The target is a DUF5329 domain-containing protein from Endozoicomonas, and the sequence used may be just one domain of it. The site combines a helical face with neighboring strand and loop residues. The binder is a 122-residue nanobody, numbered sequentially along its chain. All structures and effects on binding are computed, and none has been tested experimentally.

Target sequence: MKIFSLTFLLLINISVLNNAYAETPSSEIDHLIAYVARSNCDFIRNGSSHPSSEAVEHMQNKYKYFRKKIKTAEQFIEMSASKSTLSGKPYWIKCPDRKEVPSQAWLLEELSRYRQNK

Starting nanobody: EVQLQASGGGLVQAGGSLRLSCAASGSSFLINTMAWYRQSPGKERELVAKSTSEGIIYADSVKGRFTISNDAAKNTVDLQMNSLKPEDTAVYYCNAEVFNDDSPSFRPYNVWGQGTQVTVSS

Backbone model:
């Protein structure tokens, strides 16, 4: 059996993995921002309620602050949309006719749905 | 609100050293960028050194002589100035780009400290 077949498989695997990782996080983060923007939910930080338009601006600016550390959609959720950076107090989301939930859980659920439908 | 307090200026002979310090105080802030600028009489304010998350930038005239350093625990930025020359004589200003943690929009803003005079005699 020739070594050529093993080398070919290794090259294909490396190329596919690199391309997938390069494109997936950016599209997932854009989706999550758009999901927040389209929501009719209240975004609760330190007991203060904020509309979706203000929440989008807040998470985009916080994303800019953490840009070098954020490589994945999970990191975006954790660092830009889940909790106060200084105090660690979690953010909450209250949508019409639904229970208040942690912002992190709400966004991770949407990320899972997005990945399943691709 | 964030305030910056600069200190460490003074009179020094050419070839000497000084250490400037800038301390940030206030509530609910996150520092993104800290920098030192200087202004000589009759000239525009110019960048001396900038410390960002992406690296450090020095003006060409101070490379190898000045070192910027941060202490995140104390919210301070220092400028170690060695091999000082008469042309380094200026008012030195610290500057920070700051984010207000948990503000409604997390928008950045710039803060300037009061200047501190550095005078280098020949």
């Amino acid at each position: 059996m020739k070594i050529f077949s093993l080398t070919f498989l290794l090259l294909i695997n490396i190329s596919v993995l690199n391309n997938a990782y390069a494109e997936t996080p950016s599209s997932e983060i854009d989706h999550l921002i758009a999901y927040v923007a389209r929501s009719n939910c209240d975004f609760i930080r330190n007991g203060s309620s904020h509309p979706s338009s203000e929440a989008v601006e807040h998470m985009q600016n916080k994303y800019k602050y953490f840009r070098k550390k954020i490589k994945t959609a999970e990191q975006f959720i954790e660092m830009s949309a889940s909790k106060s950076t200084l105090s660690g107090k979690p953010y909450w989301i209250k949508c019409p006719d639904r229970k208040e939930v942690p912002s992190q859980a709400w966004l991770l659920e949407e990320l899972s749905r997005y990945r399943q439908n691709k | 609100e964030v305030q910056l307090q600069a200190s460490g200026g003074g009179l020094v002979q050419a070839g000497g050293s000084l250490r400037l310090s800038c301390a940030a105080s206030g509530s609910s802030f996150l520092i993104n960028t800290m920098a030192w600028y200087r202004q000589s009489p009759g000239k525009e304010r110019e960048l001396v050194a900038k410390s960002t998350s992406e690296g450090i930038i020095y003006a060409d005239s101070v490379k190898g002589r000045f070192t910027i350093s941060n202490d995140a625990a104390k919210n301070t930025v220092d400028l170690q100035m060695n091999s000082l020359k008469p042309e380094d004589t200026a008012v030195y200003y610290c500057n920070a780009e700051v984010f207000n943690d948990d503000s409604p929009s997390f928008r950045p803003y710039n803060v300037w400290g009061q200047g501190t005079q550095v005078t280098v005699s020949s």

At the start, the binder's Leu30 rests against target Tyr65, Thr85 and Leu86. In CDR3, Asp101 forms a salt bridge with target Lys62, and Phe106 lies along the helical face.

## Trial 1: position 103

Mutating serine 103 to asparagine ranks far lower than the starting design. This CDR3 serine only grazes target Arg45 and His58, yet the variant cannot be placed reliably on the target. The contacts do not explain such a large effect.

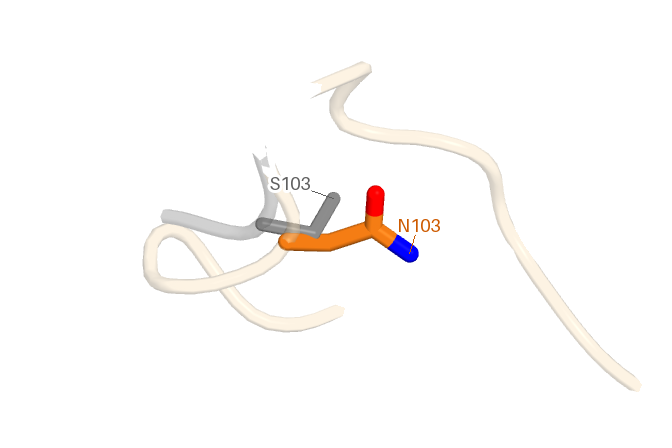
Serine 103 to asparagine, with the old side chain gray and the new one orange; target residues, blue in these close-ups, are too distant to be drawn here. These views use one predicted model apiece and draw its polar contacts as dashes; the discussion ignores those that don't recur across predictions.

## Trial 2: positions 54 and 105

Glutamate 54 to phenylalanine with serine 105 to aspartate is predicted to weaken binding greatly. The binder's Glu54, in CDR2, touches target Lys68, and Ser105 hydrogen-bonds to target Glu57. The variant has no dependable binding geometry. Aspartate might repel Glu57, but either mutation could be responsible.

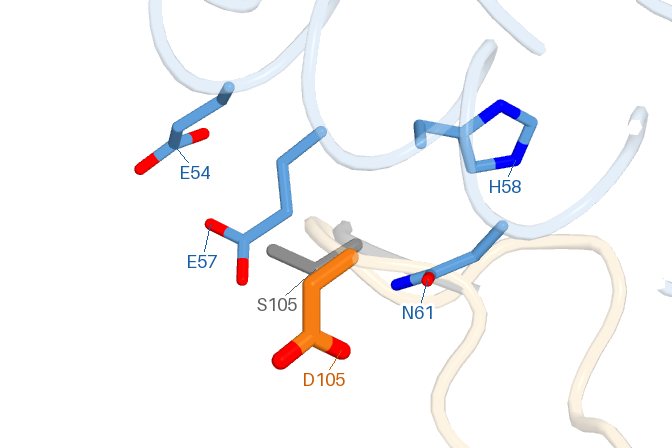
Serine 105 to aspartate, with target Glu54, Glu57, His58 and Asn61.

## Trial 3: position 32

With asparagine 32 to methionine, predicted binding is improved. In CDR1, asparagine touches only target Tyr65, whereas methionine also reaches Asn61 and Lys64. Its long, flexible, nonpolar side chain plausibly covers this helical surface better. The binder shifts, moving its Phe99 from Tyr65 onto target His58, Asn61 and Lys62. This variant becomes the running best.

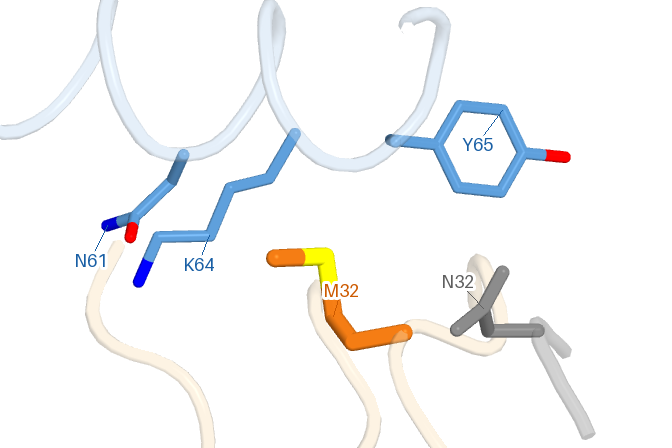
Asparagine 32 to methionine, with target Asn61, Lys64 and Tyr65.

## Trial 4: positions 53 and 106

Serine 53 to asparagine plus phenylalanine 106 to glutamine ranks higher than the running best. In CDR2, Ser53 skims target Lys64 and Arg67, while Asn53 hydrogen-bonds to the backbone of Tyr65. Phe106 lies against target Glu54, Glu57 and His58; Gln106 keeps the Glu54 contact and bonds to its backbone. Both amides appear to suit these polar surroundings, though their contributions cannot be separated. Both carry forward.

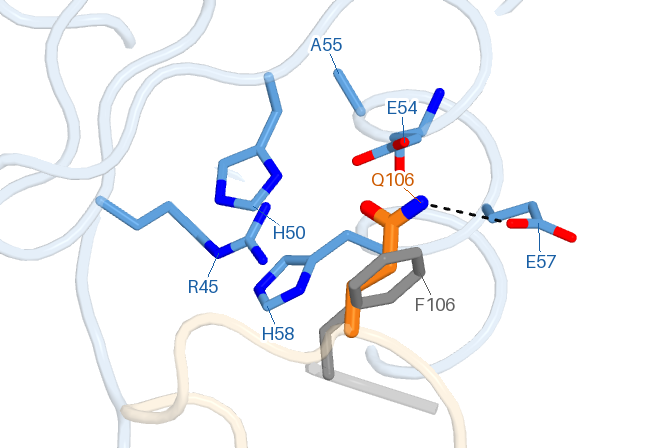
Phenylalanine 106 to glutamine, with target residues including Glu54, Glu57 and His58.

## Trial 5: position 102

Aspartate 102 to glutamate is expected to reduce affinity sharply. This CDR3 aspartate hydrogen-bonds to target Asn46, Ser84 and Ser87. Glutamate keeps the serine bonds but no longer bonds to Asn46, and the binder's Asn100 and Asp101 lose contacts with target Leu86 and Tyr91, respectively. The charge is unchanged, so the extra length probably disturbs the loop's fit.

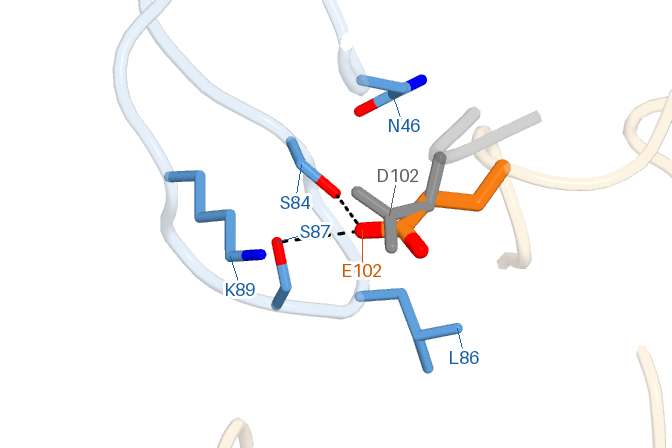
Aspartate 102 to glutamate, with target Asn46, Ser84, Leu86, Ser87 and Lys89.

## Trial 6: positions 100 and 102

Asparagine 100 to proline with aspartate 102 to asparagine ranks much lower. In the running best, Asn100 leans on target Leu86 and Asp102 bonds to the target's loops. The variant's placement is uncertain. Proline may constrain the CDR3 backbone unfavorably, but its effect is not isolated.

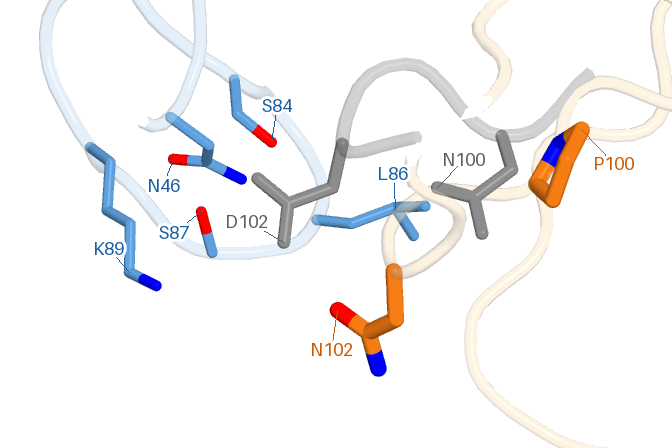
Asparagine 100 to proline and aspartate 102 to asparagine, overlaid on the earlier pose near target Asn46, Ser84, Leu86 and Ser87.

## Trial 7: positions 33 and 108

Threonine 33 to aspartate and proline 108 to threonine are together predicted to strengthen binding. Position 33, in CDR1, makes no lasting target contact in either form, and both residues at 108, in CDR3, touch target Asn61. The binder's Gln106 gains contact with target Glu57, while Arg107 loses its salt bridge there. These contacts leave the gain largely unexplained. The pair joins the running best.

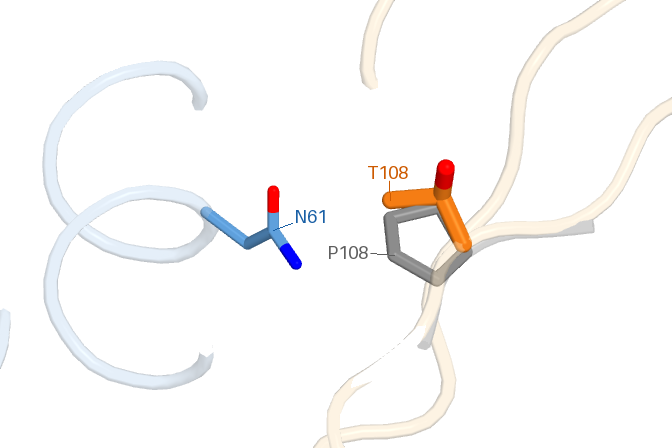
Proline 108 to threonine, with target Asn61.

## Trial 8: positions 99 and 104

Predicted binding is greatly reduced by phenylalanine 99 to leucine with proline 104 to methionine. Phe99 spans target His58, Asn61 and Lys62, but leucine reaches only Lys62. Met104 touches target Ser48, and the backbone bond to target Arg45 passes from position 104 to Ser105. Reduced helix coverage and a rearranged CDR3 may both contribute.

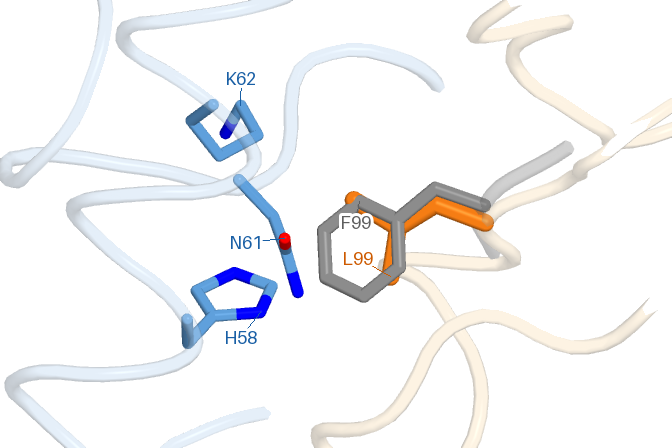
Phenylalanine 99 to leucine, with target His58, Asn61 and Lys62.

## Trial 9: positions 102 and 109

Aspartate 102 to valine with tyrosine 109 to arginine ranks far below the running best. Valine cannot make aspartate's side-chain bonds to target Asn46, Ser84 and Ser87, while Tyr109, in CDR3, has no persistent target contact to lose. No reliable complex emerges, and this trial alone cannot assign the cause.

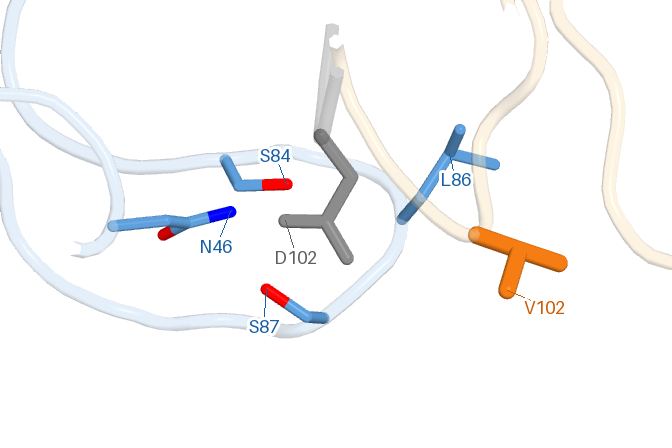
Aspartate 102 to valine, overlaid on the earlier pose beside target Asn46, Ser84, Leu86 and Ser87.

## Trial 10: positions 30 and 106

Leucine 30 to isoleucine with glutamine 106 to phenylalanine is expected to reduce affinity substantially. Ile30 retains leucine's contacts with target Tyr65, Thr85 and Leu86. Phe106 gains target Arg45 and His50 but loses Glu57 and a backbone bond to Asn61. Together with trial 4, this suggests glutamine suits this polar patch better, although isoleucine's branching could also matter.

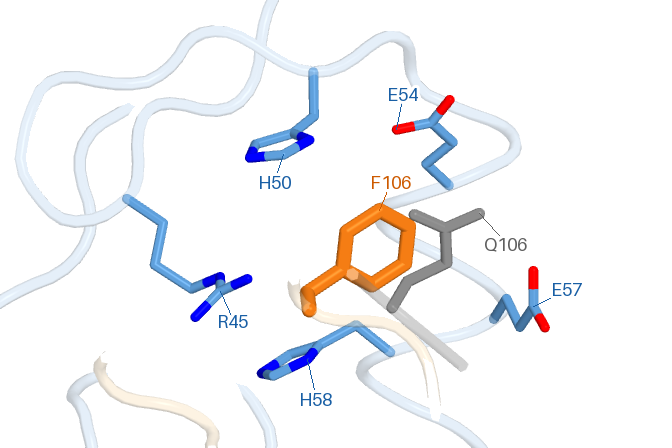
Glutamine 106 to phenylalanine, with target Arg45, His50, Glu54, Glu57 and His58.

## Trial 11: position 102

With aspartate 102 to valine alone, predicted binding is essentially unchanged. Valine trades aspartate's hydrogen bonds for nonpolar contact with target Asn46, Leu86 and Ser87. Since glutamate fares much worse, compactness seems more important here than charge. The result also implicates Arg109, alone or combined with valine, in the trial 9 loss. The running best keeps Asp102.

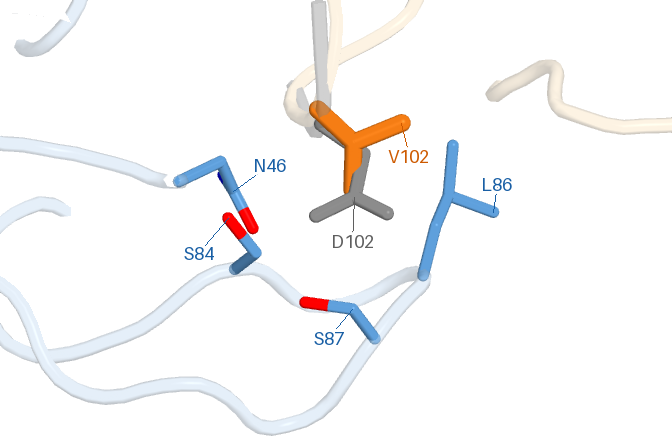
Aspartate 102 to valine, with target Asn46, Ser84, Leu86 and Ser87.

## Trial 12: position 99

Phenylalanine 99 to glutamine is predicted to weaken binding severely. The ring that covers target His58, Asn61 and Lys62 is gone, and the variant finds no convincing placement. A flexible amide probably cannot replace that broad nonpolar face.

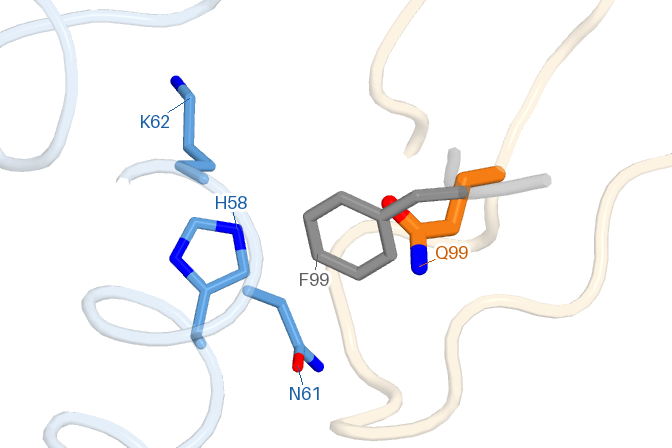
Phenylalanine 99 to glutamine, with target His58, Asn61 and Lys62.

## Trial 13: positions 28 and 101

Serine 28 to phenylalanine with aspartate 101 to leucine ranks much lower. Ser28, in CDR1, only brushes target Leu86. Asp101 pairs with target Lys62 and hydrogen-bonds to Ser84, Thr85 and the backbones of Thr85 and Leu86. The variant cannot be positioned with confidence, plausibly because leucine's side chain supports none of these bonds.

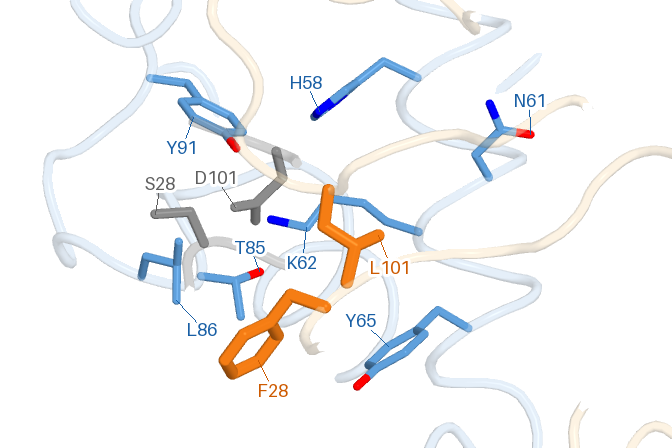
Serine 28 to phenylalanine and aspartate 101 to leucine, with target residues including Lys62, Tyr65, Thr85 and Leu86.

## Trial 14: position 101

Aspartate 101 to leucine on its own also greatly reduces predicted binding. Again no reliable complex forms, so this mutation is sufficient for a loss like that in trial 13. Target Lys62 and the Ser84 to Leu86 loop offer a positive charge and hydrogen-bond donors, which likely call for a carboxylate.

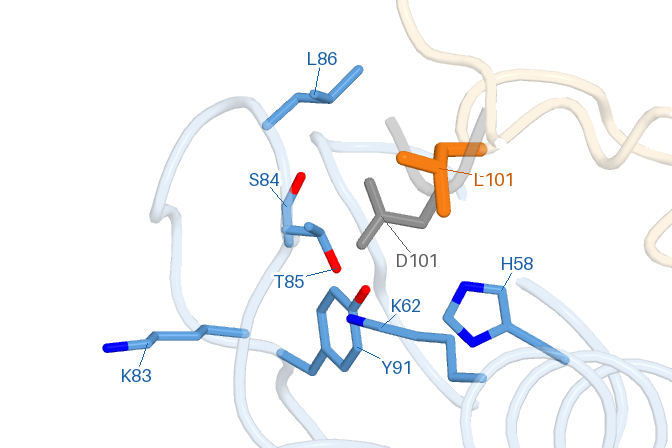
Aspartate 101 to leucine, with target residues including Lys62, Ser84, Thr85, Leu86 and Tyr91.

## Trial 15: positions 29 and 31

Phenylalanine 29 to leucine with isoleucine 31 to aspartate ranks far lower. These CDR1 residues make only glancing contact, Phe29 with target Leu86 and Ile31 with Tyr65, yet the variant's position is unresolved. They may support the shape of CDR1, but the contacts give no explanation.

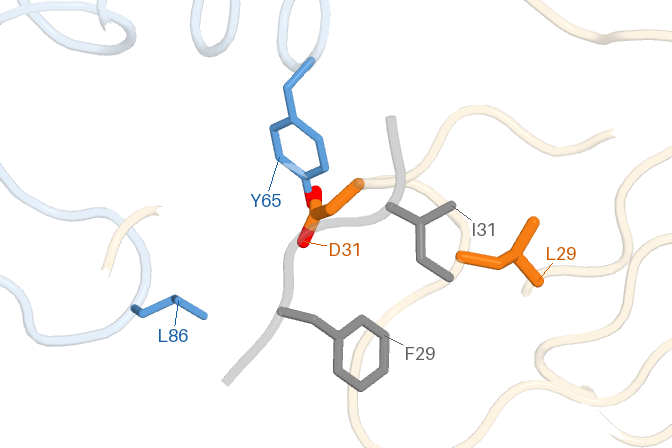
Phenylalanine 29 to leucine and isoleucine 31 to aspartate, overlaid on the earlier pose near target Tyr65 and Leu86.

## Trial 16: positions 53 and 99

Asparagine 53 to glutamine with phenylalanine 99 to leucine is expected to reduce affinity. Asn53 bonds to the backbones of target Lys64 and Tyr65, whereas the longer glutamine merely touches these residues. Leu99 keeps target His58 and Lys62 but misses Asn61. Either loss could matter, and a new salt bridge from Asp102 to target Lys89 apparently does not compensate.

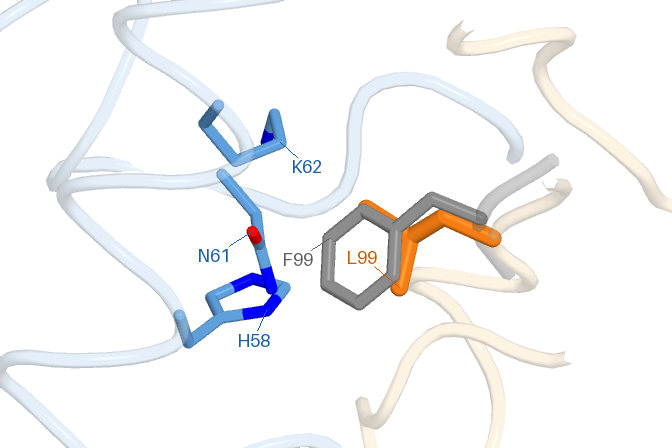
Phenylalanine 99 to leucine, with target His58, Asn61 and Lys62.

## Trial 17: positions 32 and 54

Predicted binding falls steeply with methionine 32 to alanine and glutamate 54 to valine. Alanine loses methionine's hold on target Asn61, Lys64 and Tyr65, and the binder's Phe99 and Thr108 also lose helix contacts. Val54 still touches target Arg67, as glutamate does. Shortening position 32 is the likelier cause, though removing an acid beside arginine may contribute.

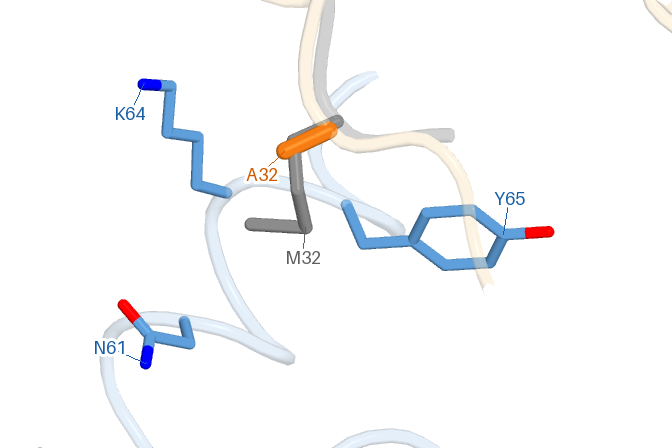
Methionine 32 to alanine, with target Asn61, Lys64 and Tyr65.

## Trial 18: positions 32 and 108

Methionine 32 to leucine with threonine 108 to proline ranks lower. Leu32 still meets target Asn61, Lys64 and Tyr65, and Pro108 still touches Asn61. However, the binder's Phe99 loses target His58, and Gln106 moves from target Glu54 and Glu57 toward Arg45. Leucine's branching or proline's rigidity may alter how the binder sits.

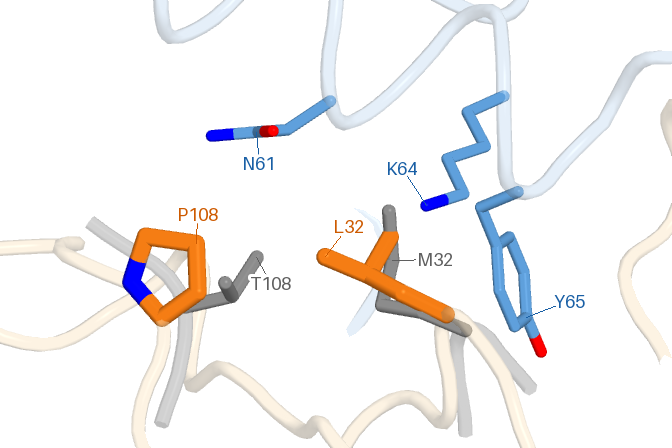
Methionine 32 to leucine and threonine 108 to proline, with target Asn61, Lys64 and Tyr65.

## Trial 19: positions 52 and 99

Threonine 52 to serine with phenylalanine 99 to histidine is predicted to weaken binding greatly. Thr52, in CDR2, only skims target Lys68, while Phe99 covers His58, Asn61 and Lys62. The variant yields no trustworthy arrangement. Histidine's smaller, more polar ring is the likelier cause, consistent with the other replacements at 99, but it is not tested alone.

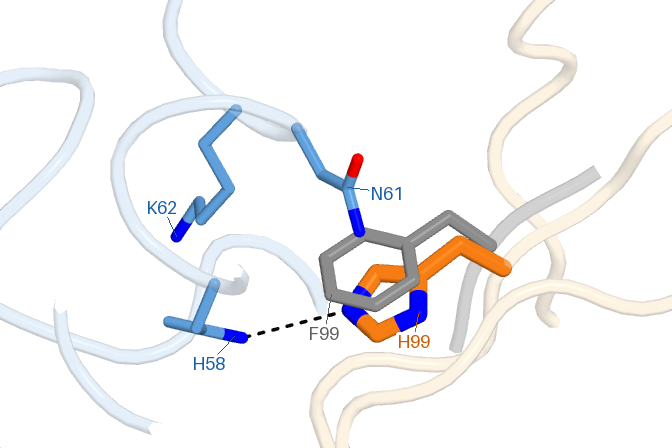
Phenylalanine 99 to histidine, with target His58, Asn61 and Lys62.

## The resulting design

The best design overall comes from trial 7 and carries Met32, Asp33, Asn53, Gln106 and Thr108. It ranks far higher than the start, and its interface is predicted with confidence.

Final nanobody: EVQLQASGGGLVQAGGSLRLSCAASGSSFLIMDMAWYRQSPGKERELVAKSTNEGIIYADSVKGRFTISNDAAKNTVDLQMNSLKPEDTAVYYCNAEVFNDDSPSQRTYNVWGQGTQVTVSS

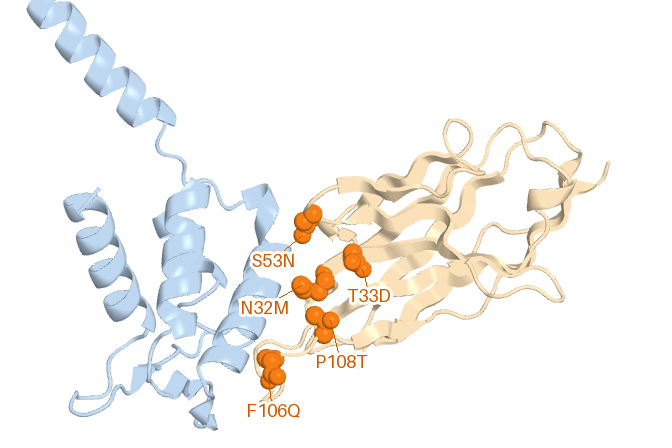
The whole final complex, with the target pale blue, the binder pale orange and side chains that differ from the start as orange spheres.

## What the target wants

The predictions favor nonpolar coverage of the target's helical face: a long, flexible Met32 against Asn61, Lys64 and Tyr65, and an aromatic Phe99 across His58, Asn61 and Lys62. The binder's Leu30 links target Tyr65 to Thr85 and Leu86, and its Glu97 forms a salt bridge with target Lys64.

At the target's loops, the predictions favor an acidic Asp101 facing Lys62 and Ser84 to Leu86, beside a compact aspartate or valine at binder position 102. The binder's amides Asn53, against the backbone of target Lys64 and Tyr65, and Gln106, along target Glu54, Glu57 and His58, are also favored, as is Thr108, though only on evidence from paired mutations.

The clearest changes to avoid are leucine at binder position 101, glutamate at 102, glutamine at 99 and asparagine at 103. The predictions also advise caution at 29, 31 and 109, where variants with paired mutations rank far lower even though these positions make little direct contact.